The target was the Mu-like prophage protein gp16 from Moraxella.

Target sequence: MTTKEKRTLIAKIHIAQKDLCMDDATYRDVLIRVTGKNSCKDMTLNELKKVIQDFKRLGFKVKQSWQKVTPKHGRKPTTTPDREAMLSKIEAMLTDMNLHWHYAHGMAKNMFGVDMVHWLDAQKMYKVVQALAVYQKRHANSQTAK

Starting binder sequence: DEDYDEDIVEIVKTIFKKLKEAAKNKADEKVIKILFKKLLRLVVKGPHDIVADMLGDNEEIFDLFDDFFESSEQ

A model of the two together, with the target as the first chain:
């Protein structure tokens, strides 16, 4: 019988093997080199952690998050109060069109070379609001035809 | 929309639902392997911590996942 903590670590090791594109022979060699064991089943919690650390050394990067537990449309950026109203309008339009915040960030990059929409000054951010409103109107017209 | 945020999470949850049904119904091993292969393609793109936690939470599915890796399939 395994604890949840051990099962979670073993699952991470298996996922890391696939992320690193490691064949079985190489995988077993790493396990033996790090712990003296050829399978995770007999490892202690500390041994499992050592394997994960060695996989990190070999290039496995713990992706802090694929932005999990974010709202359906992504996380609303933080900004100063004077631009909050424009970000709220962008948020409403993105939600209406079922678009992620990445779309607004892409508009900022395409229009002004700025990677994030909330880094724009108020004048440029307003132009993104206007462009998105035009897109929203055209998108709504297309959807009524369907 | 190729966003790996909520859309990927919902796909992962759907795969886990199918795995629970397959395990309960003693589905063919090939079906279970296909579901795990689909799951692994998704986790390489990002949601590995969520998937690892979900596997840790369900001992029955974890045992099937571990057997999948301990077989010669990789």

All structures and binding outcomes described here were computed, and none was measured experimentally.

Round 1 introduced D66S in helix 4 of the binder, replacing an aspartate that hydrogen-bonded to target H14. The mutation was predicted to weaken binding and was dropped. The binder shifted and S66 held no lasting contact, probably because serine was too short to reach the histidine.

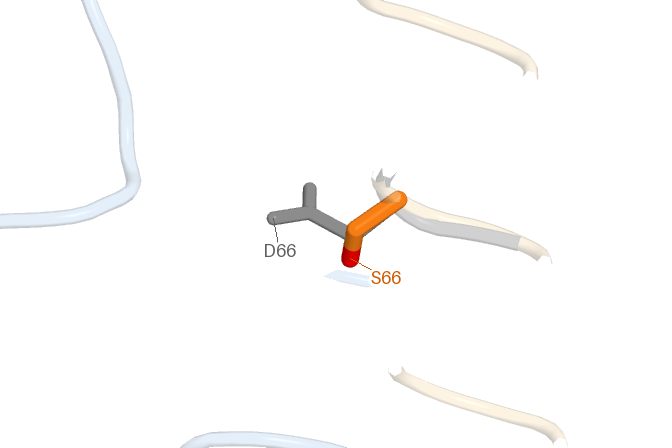
D66S, with the old side chain in gray and the new one in orange; target residues, blue in these close-ups, were too distant to be drawn here. Throughout, dashed lines are the polar contacts of just the one model drawn; the text goes by what most predictions agree on, which may be fewer bonds.

Round 2 tested D49E in helix 3, where the aspartate formed a salt bridge with target K12. The predicted effect was neutral, and the starting design was retained. In a shifted pose, E49 kept the bridge and also lay against target V62. Preserving the negative charge apparently mattered more than the added length.

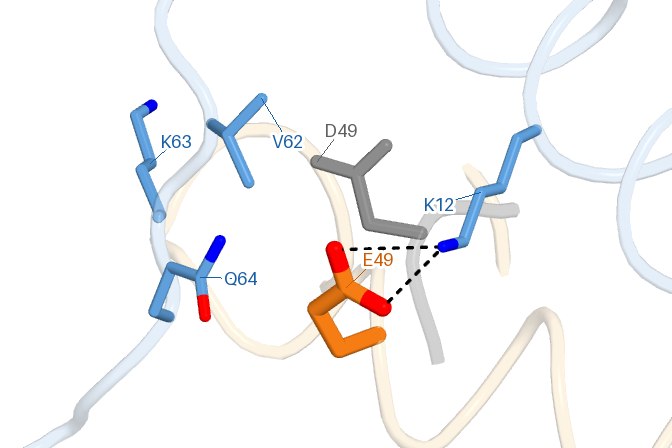
D49E with target K12, V62, K63 and Q64.

Round 3 combined A52N in helix 3 with F65L in helix 4. The alanine had rested against target K12, and the phenylalanine against target A11 and H14. The pair was predicted to be strongly deleterious and was discarded. No reliable binding mode emerged. A larger, polar asparagine may have crowded a close fit, or leucine may have covered too little surface, but the two effects could not be separated.

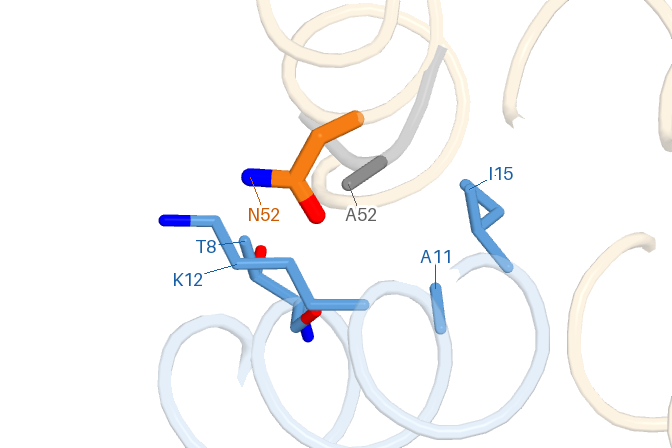
A52N, overlaid on the earlier pose, with target T8, A11, K12 and I15.

In round 4, F69A removed a helix 4 ring that lay against target H14. The variant was predicted to bind better and became the best design so far. A69 still touched H14, and the binder repositioned. The ring may have been bulkier than this spot required, with a methyl group letting the helix settle more comfortably.

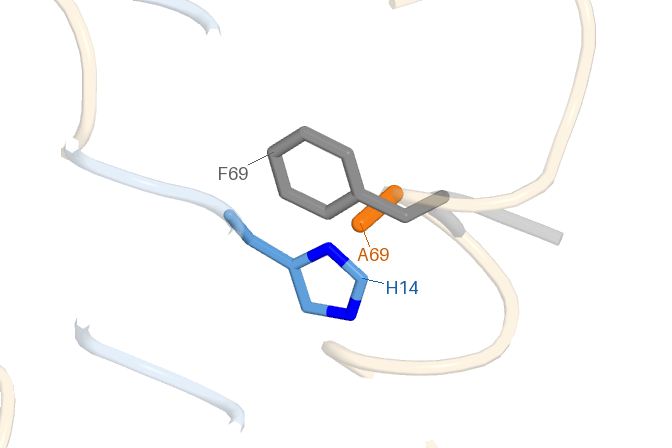
F69A beside target H14.

Round 5 paired Y4S, in the N-terminal loop, with V43A in helix 2. Y4 had no persistent contact in the current pose, while V43 touched target I15. No change in binding was predicted, and neither mutation was kept. S4 stayed free and A43 still reached I15. As the pose adjusted, binder L40 also met I15, perhaps compensating for the smaller side chain.

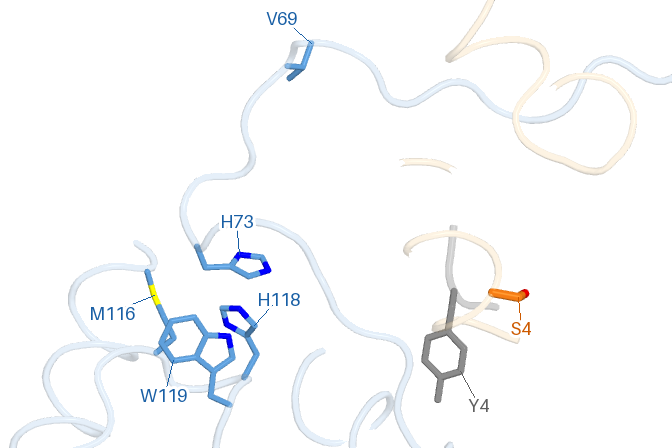
Y4S with target V69, H73, M116, H118 and W119.

Round 6 made D1N, at the otherwise unengaged N-terminus, and A69P, at the alanine facing target H14. The predicted effect was strongly negative, so the variant was rejected. N1 only grazed target K68, and P69 lost contact. The shifted binder gained contacts with target S65 and K41, but lost the hydrogen bond from its D66 to target H14 and the salt bridge from its E70 to target R28. Proline, which lacks a backbone NH, plausibly distorted helix 4, although it was not tested alone.

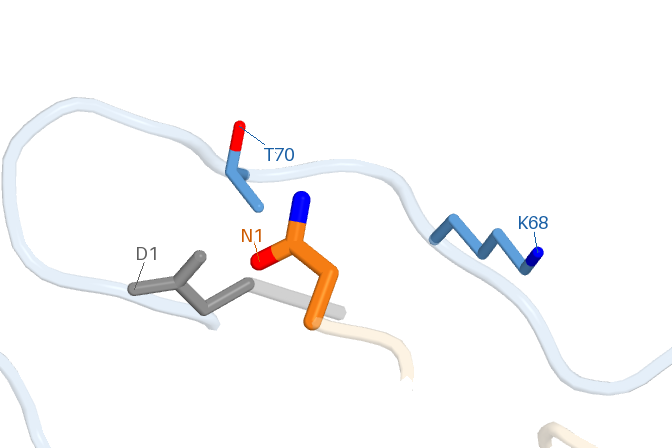
D1N with target K68 and T70.

Round 7 brought two conservative mutations to helix 3, I50L and D57E. I50 had no stable target partner, whereas D57 lay against target K4 and formed a salt bridge with it. Together they were predicted to be neutral and were not adopted. L50 remained unengaged and E57 preserved both interactions, suggesting that either acid could serve the lysine. Binder V44 lost contact with target D19 as the pose moved.

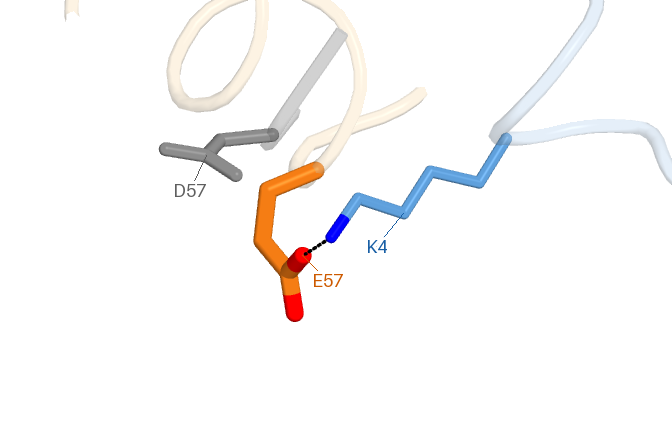
D57E beside target K4.

Round 8 tested K45R in helix 2, where the lysine made no sustained contact. Predicted binding was essentially unchanged, and the lysine stayed. R45 merely brushed target K63. In the altered pose, binder V51 gained contact with target I15 while binder V44 left target D19, an exchange that may have balanced out.

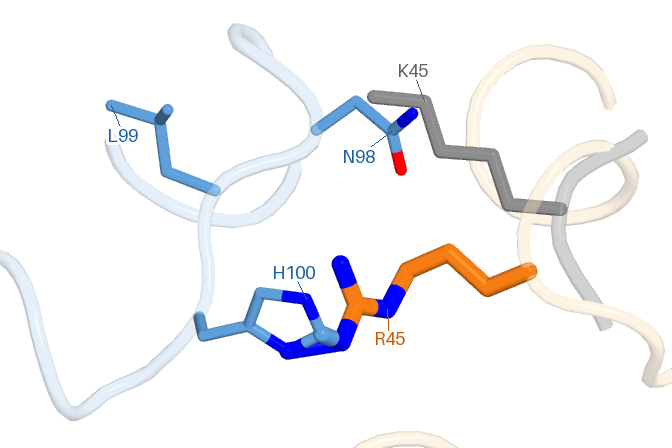
K45R with target N98, L99 and H100.

Round 9 combined E10S, at a helix 1 position without a target partner, with F62W in helix 4, where the ring lay against target R7 and I10. This variant was predicted to bind worse and was set aside. S10 remained free and W62 kept both partners, but the pose changed. Binder E59 traded packing against target R7 for a salt bridge, and binder E70 gained a hydrogen bond to target S39, while binder D66 lost its bond to target H14. The larger ring may have displaced helix 4, though serine could also have destabilized helix 1.

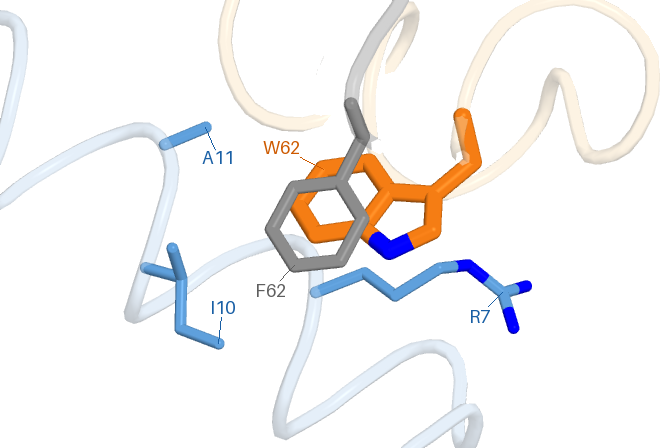
F62W with target R7, I10 and A11.

Round 10 introduced two tyrosines, D5Y in helix 1 and D66Y in helix 4. D5 had only skimmed target S65, and D66 had hydrogen-bonded to target H14. The pair was predicted to strengthen binding and was carried forward. Y5 lay against target W66, while Y66 covered target I10 and H14 and hydrogen-bonded to target S39. With the accompanying shift, binder E70 took over hydrogen bonding to H14 and binder V44 left target D19. Both rings probably buried surface that the aspartates could not, but their separate contributions were unknown.

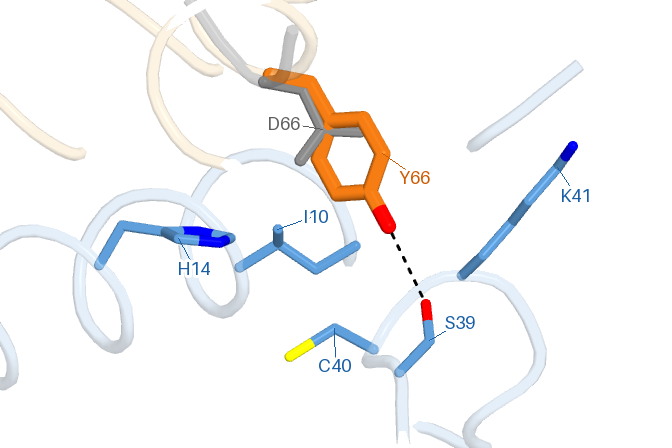
D66Y with target I10, H14, S39, C40 and K41.

Round 11 applied K45R and D57E to the new best design so far, in which K45 lightly touched target K63 and D57 paired with target K4. The predicted effect was neutral, and neither was retained. E57 kept the salt bridge, and R45 made only glancing contacts along target S65 to K68. The pose moved, bringing binder I8 onto target W66 and binder P47 onto target S65 and W66. Why these additions brought no predicted gain was unclear.

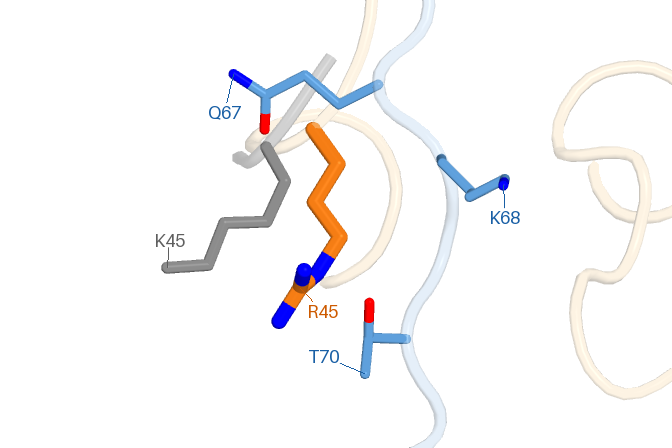
K45R with target Q67, K68 and T70.

In round 12, T14I replaced a helix 1 threonine that had no regular contact with the target. The mutation was predicted to leave binding about the same and was not kept. I14 reached target W119, a reasonable partner for a nonpolar side chain, but the contact was perhaps too peripheral to matter.

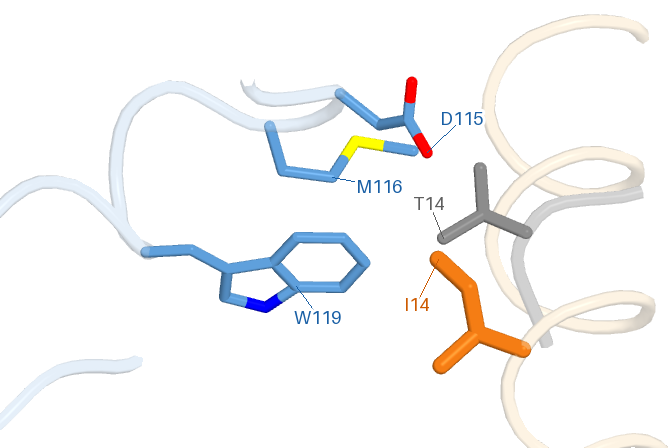
T14I with target D115, M116 and W119.

Round 13 made E2G in the N-terminal loop, where the glutamate was not engaged. It too was predicted to be neutral, leaving the best design so far unchanged. G2 found no partner, although binder I8 met target M116 in a shifted pose. This loop position seemed to contribute little.

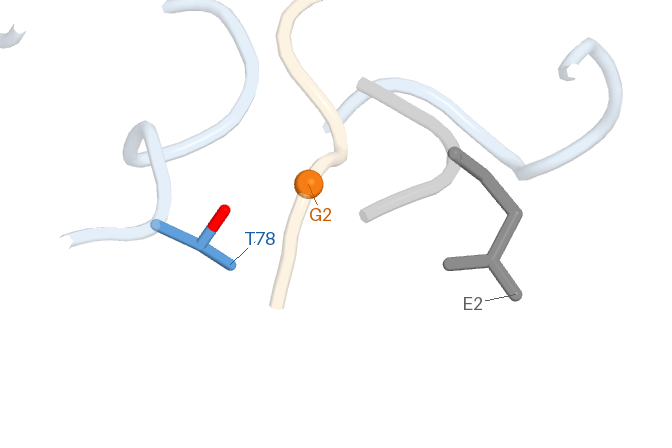
E2G near target T78.

Round 14 altered the same loop with D3Q and Y4E, at two residues lacking steady contacts. The variant was predicted to bind about as well and was not taken further. The pose moved, but neither Q3 nor E4 engaged the target, again suggesting that the N-terminus lay outside the working interface.

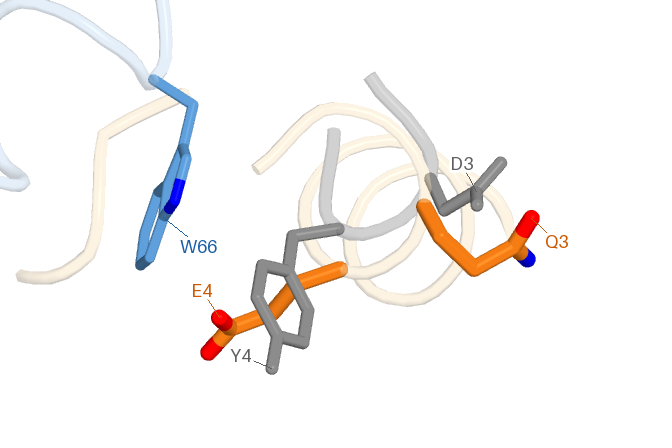
D3Q and Y4E near target W66.

Round 15 enlarged two nonpolar residues with V44I in helix 2 and A69V in helix 4. V44 had been in marginal contact with target D19 and K63, and A69 had rested on target H14. The pair was predicted to be neutral and was dropped. After a shift, I44 only grazed target K18 and D19, and V69 still touched H14. Position 69 apparently had room for a modest increase in size.

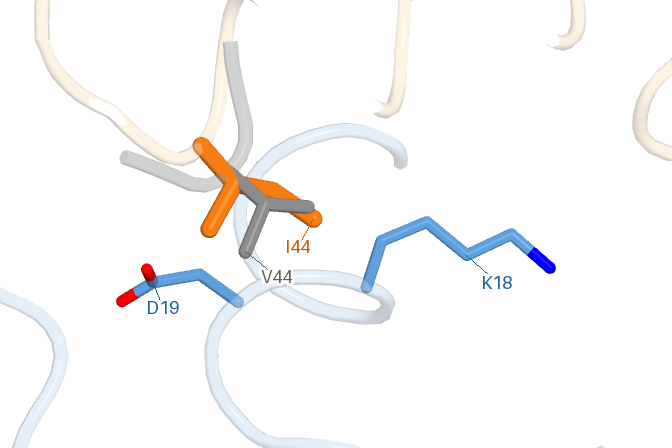
V44I with target K18 and D19.

Round 16 paired K17S, at a non-contacting position in helix 1, with E59W in helix 4, where the glutamate lay against target R7. The mutations were predicted to be deleterious and were rejected. S17 remained free, and W59 touched target M1 and R7 in a changed pose. Losing an acid beside the basic first helix of the target may have outweighed the extra packing, though a cost from K17S could not be excluded.

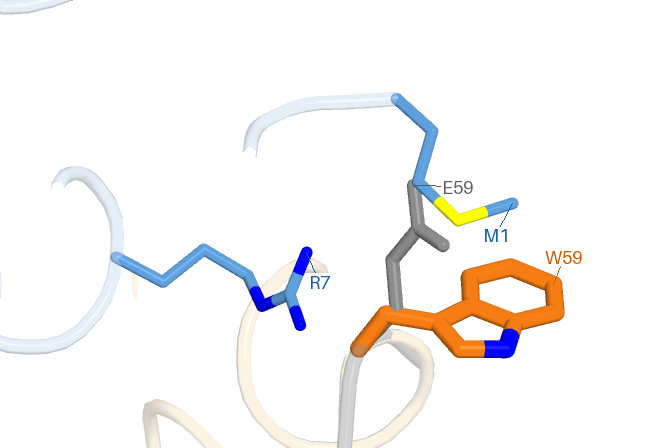
E59W with target M1 and R7.

Round 17 combined K45R with H48P at the start of helix 3. K45 had only brushed target K63, while H48 lay against target I15, F60 and K63. The predicted effect was positive, and this variant became the best design so far. P48 sat against target F60, V62 and K63, and R45 packed on target W66 and made a backbone-mediated hydrogen bond with target R75. Binder I8, V9 and V12 also closed around W66 as the pose shifted. Proline is well suited to the first turn of a helix and may have fixed this corner favorably. K45R had been predicted to be neutral earlier, pointing to H48P or the combination, but H48P was never tested alone.

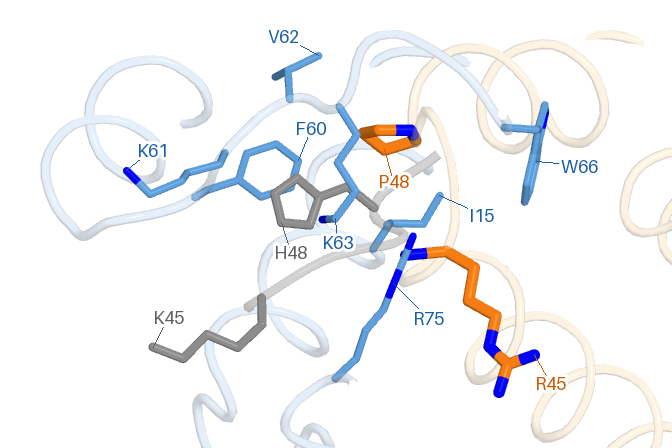
H48P and K45R with target I15, F60, V62, K63, W66 and R75.

Round 18 made D57E and E59W, at the acids that contacted target K4 and R7, respectively. The variant was predicted to bind far worse and was discarded. It could not be placed on the target with confidence. Because D57E had been tolerated in earlier backgrounds and E59W had already appeared in a variant predicted to bind worse, the tryptophan was the likelier cause.

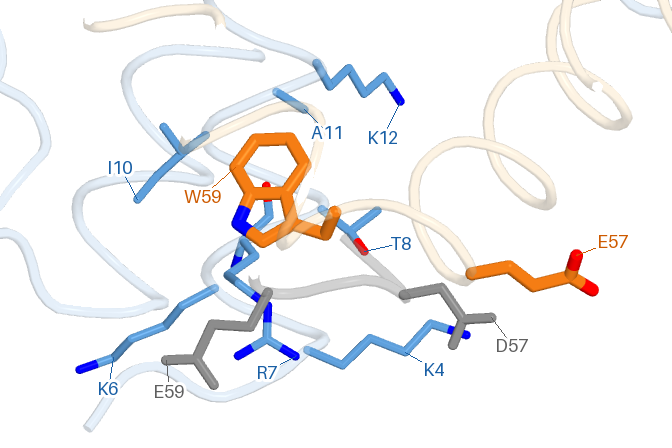
E59W and D57E, overlaid on the earlier pose, with target K4, K6, R7, T8, I10, A11 and K12.

Round 19 tested V12A in helix 1 with D49E in helix 3. V12 had packed against target W66, and D49 had formed a salt bridge with target K12. The pair was predicted to weaken binding sharply and was not kept. No dependable pose was obtained. D49E alone had been predicted to be neutral in the starting design, so trimming the valine may have undermined the cluster around W66 or the binder's own core. The longer acid might also have fitted the newer pose less well.

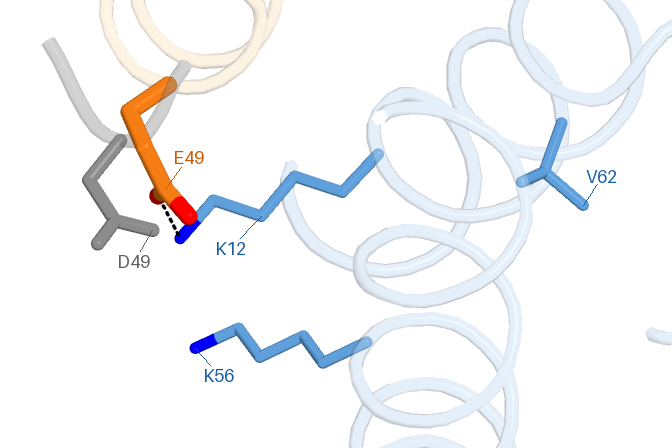
D49E with target K12, K56 and V62.

The best design overall came from round 17 and carried D5Y, K45R, H48P, D66Y and F69A. It was predicted to bind far better than the starting design, with a confidently modelled interface.

Final binder sequence: DEDYYEDIVEIVKTIFKKLKEAAKNKADEKVIKILFKKLLRLVVRGPPDIVADMLGDNEEIFDLFYDFAESSEQ

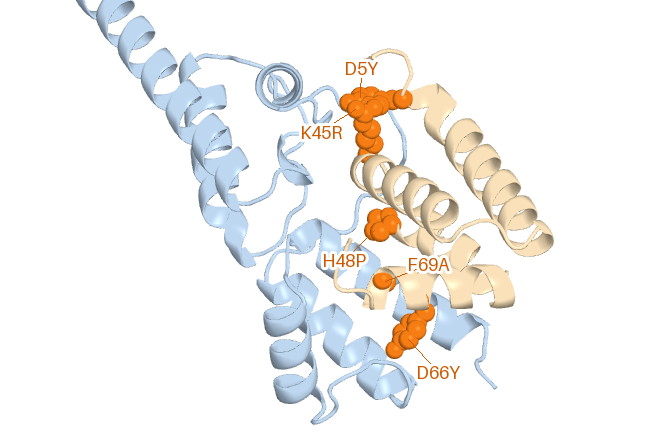
The final complex, with the target in pale blue, the binder in pale orange and the side chains that differ from the start as orange spheres.

Overall, the predictions favored a binder that covered the target's first helix with nonpolar side chains and met the surrounding basic residues with acids. Aromatic binder residues F62, F65 and Y66 spanned target R7, I10, A11 and H14, with small residues at binder positions 52 and 69. Binder L40, V43 and V51 covered target I15. Binder D49, D53, D57 and E70 formed salt bridges with target K12, K4 and R28, and binder E59 lay against target R7. At a second patch, binder I8, V9, V12, R45 and P47 surrounded target W66, while binder P48 met target F60, V62 and K63. Binder positions 1 to 4 offered no evident gain.

The predictions disfavored serine at binder position 66 and preferred alanine to phenylalanine at 69. With less certainty, because these mutations came in pairs, they also argued against proline within helix 4, tryptophan at 59 or 62, asparagine at 52, and smaller side chains at 12 or 65.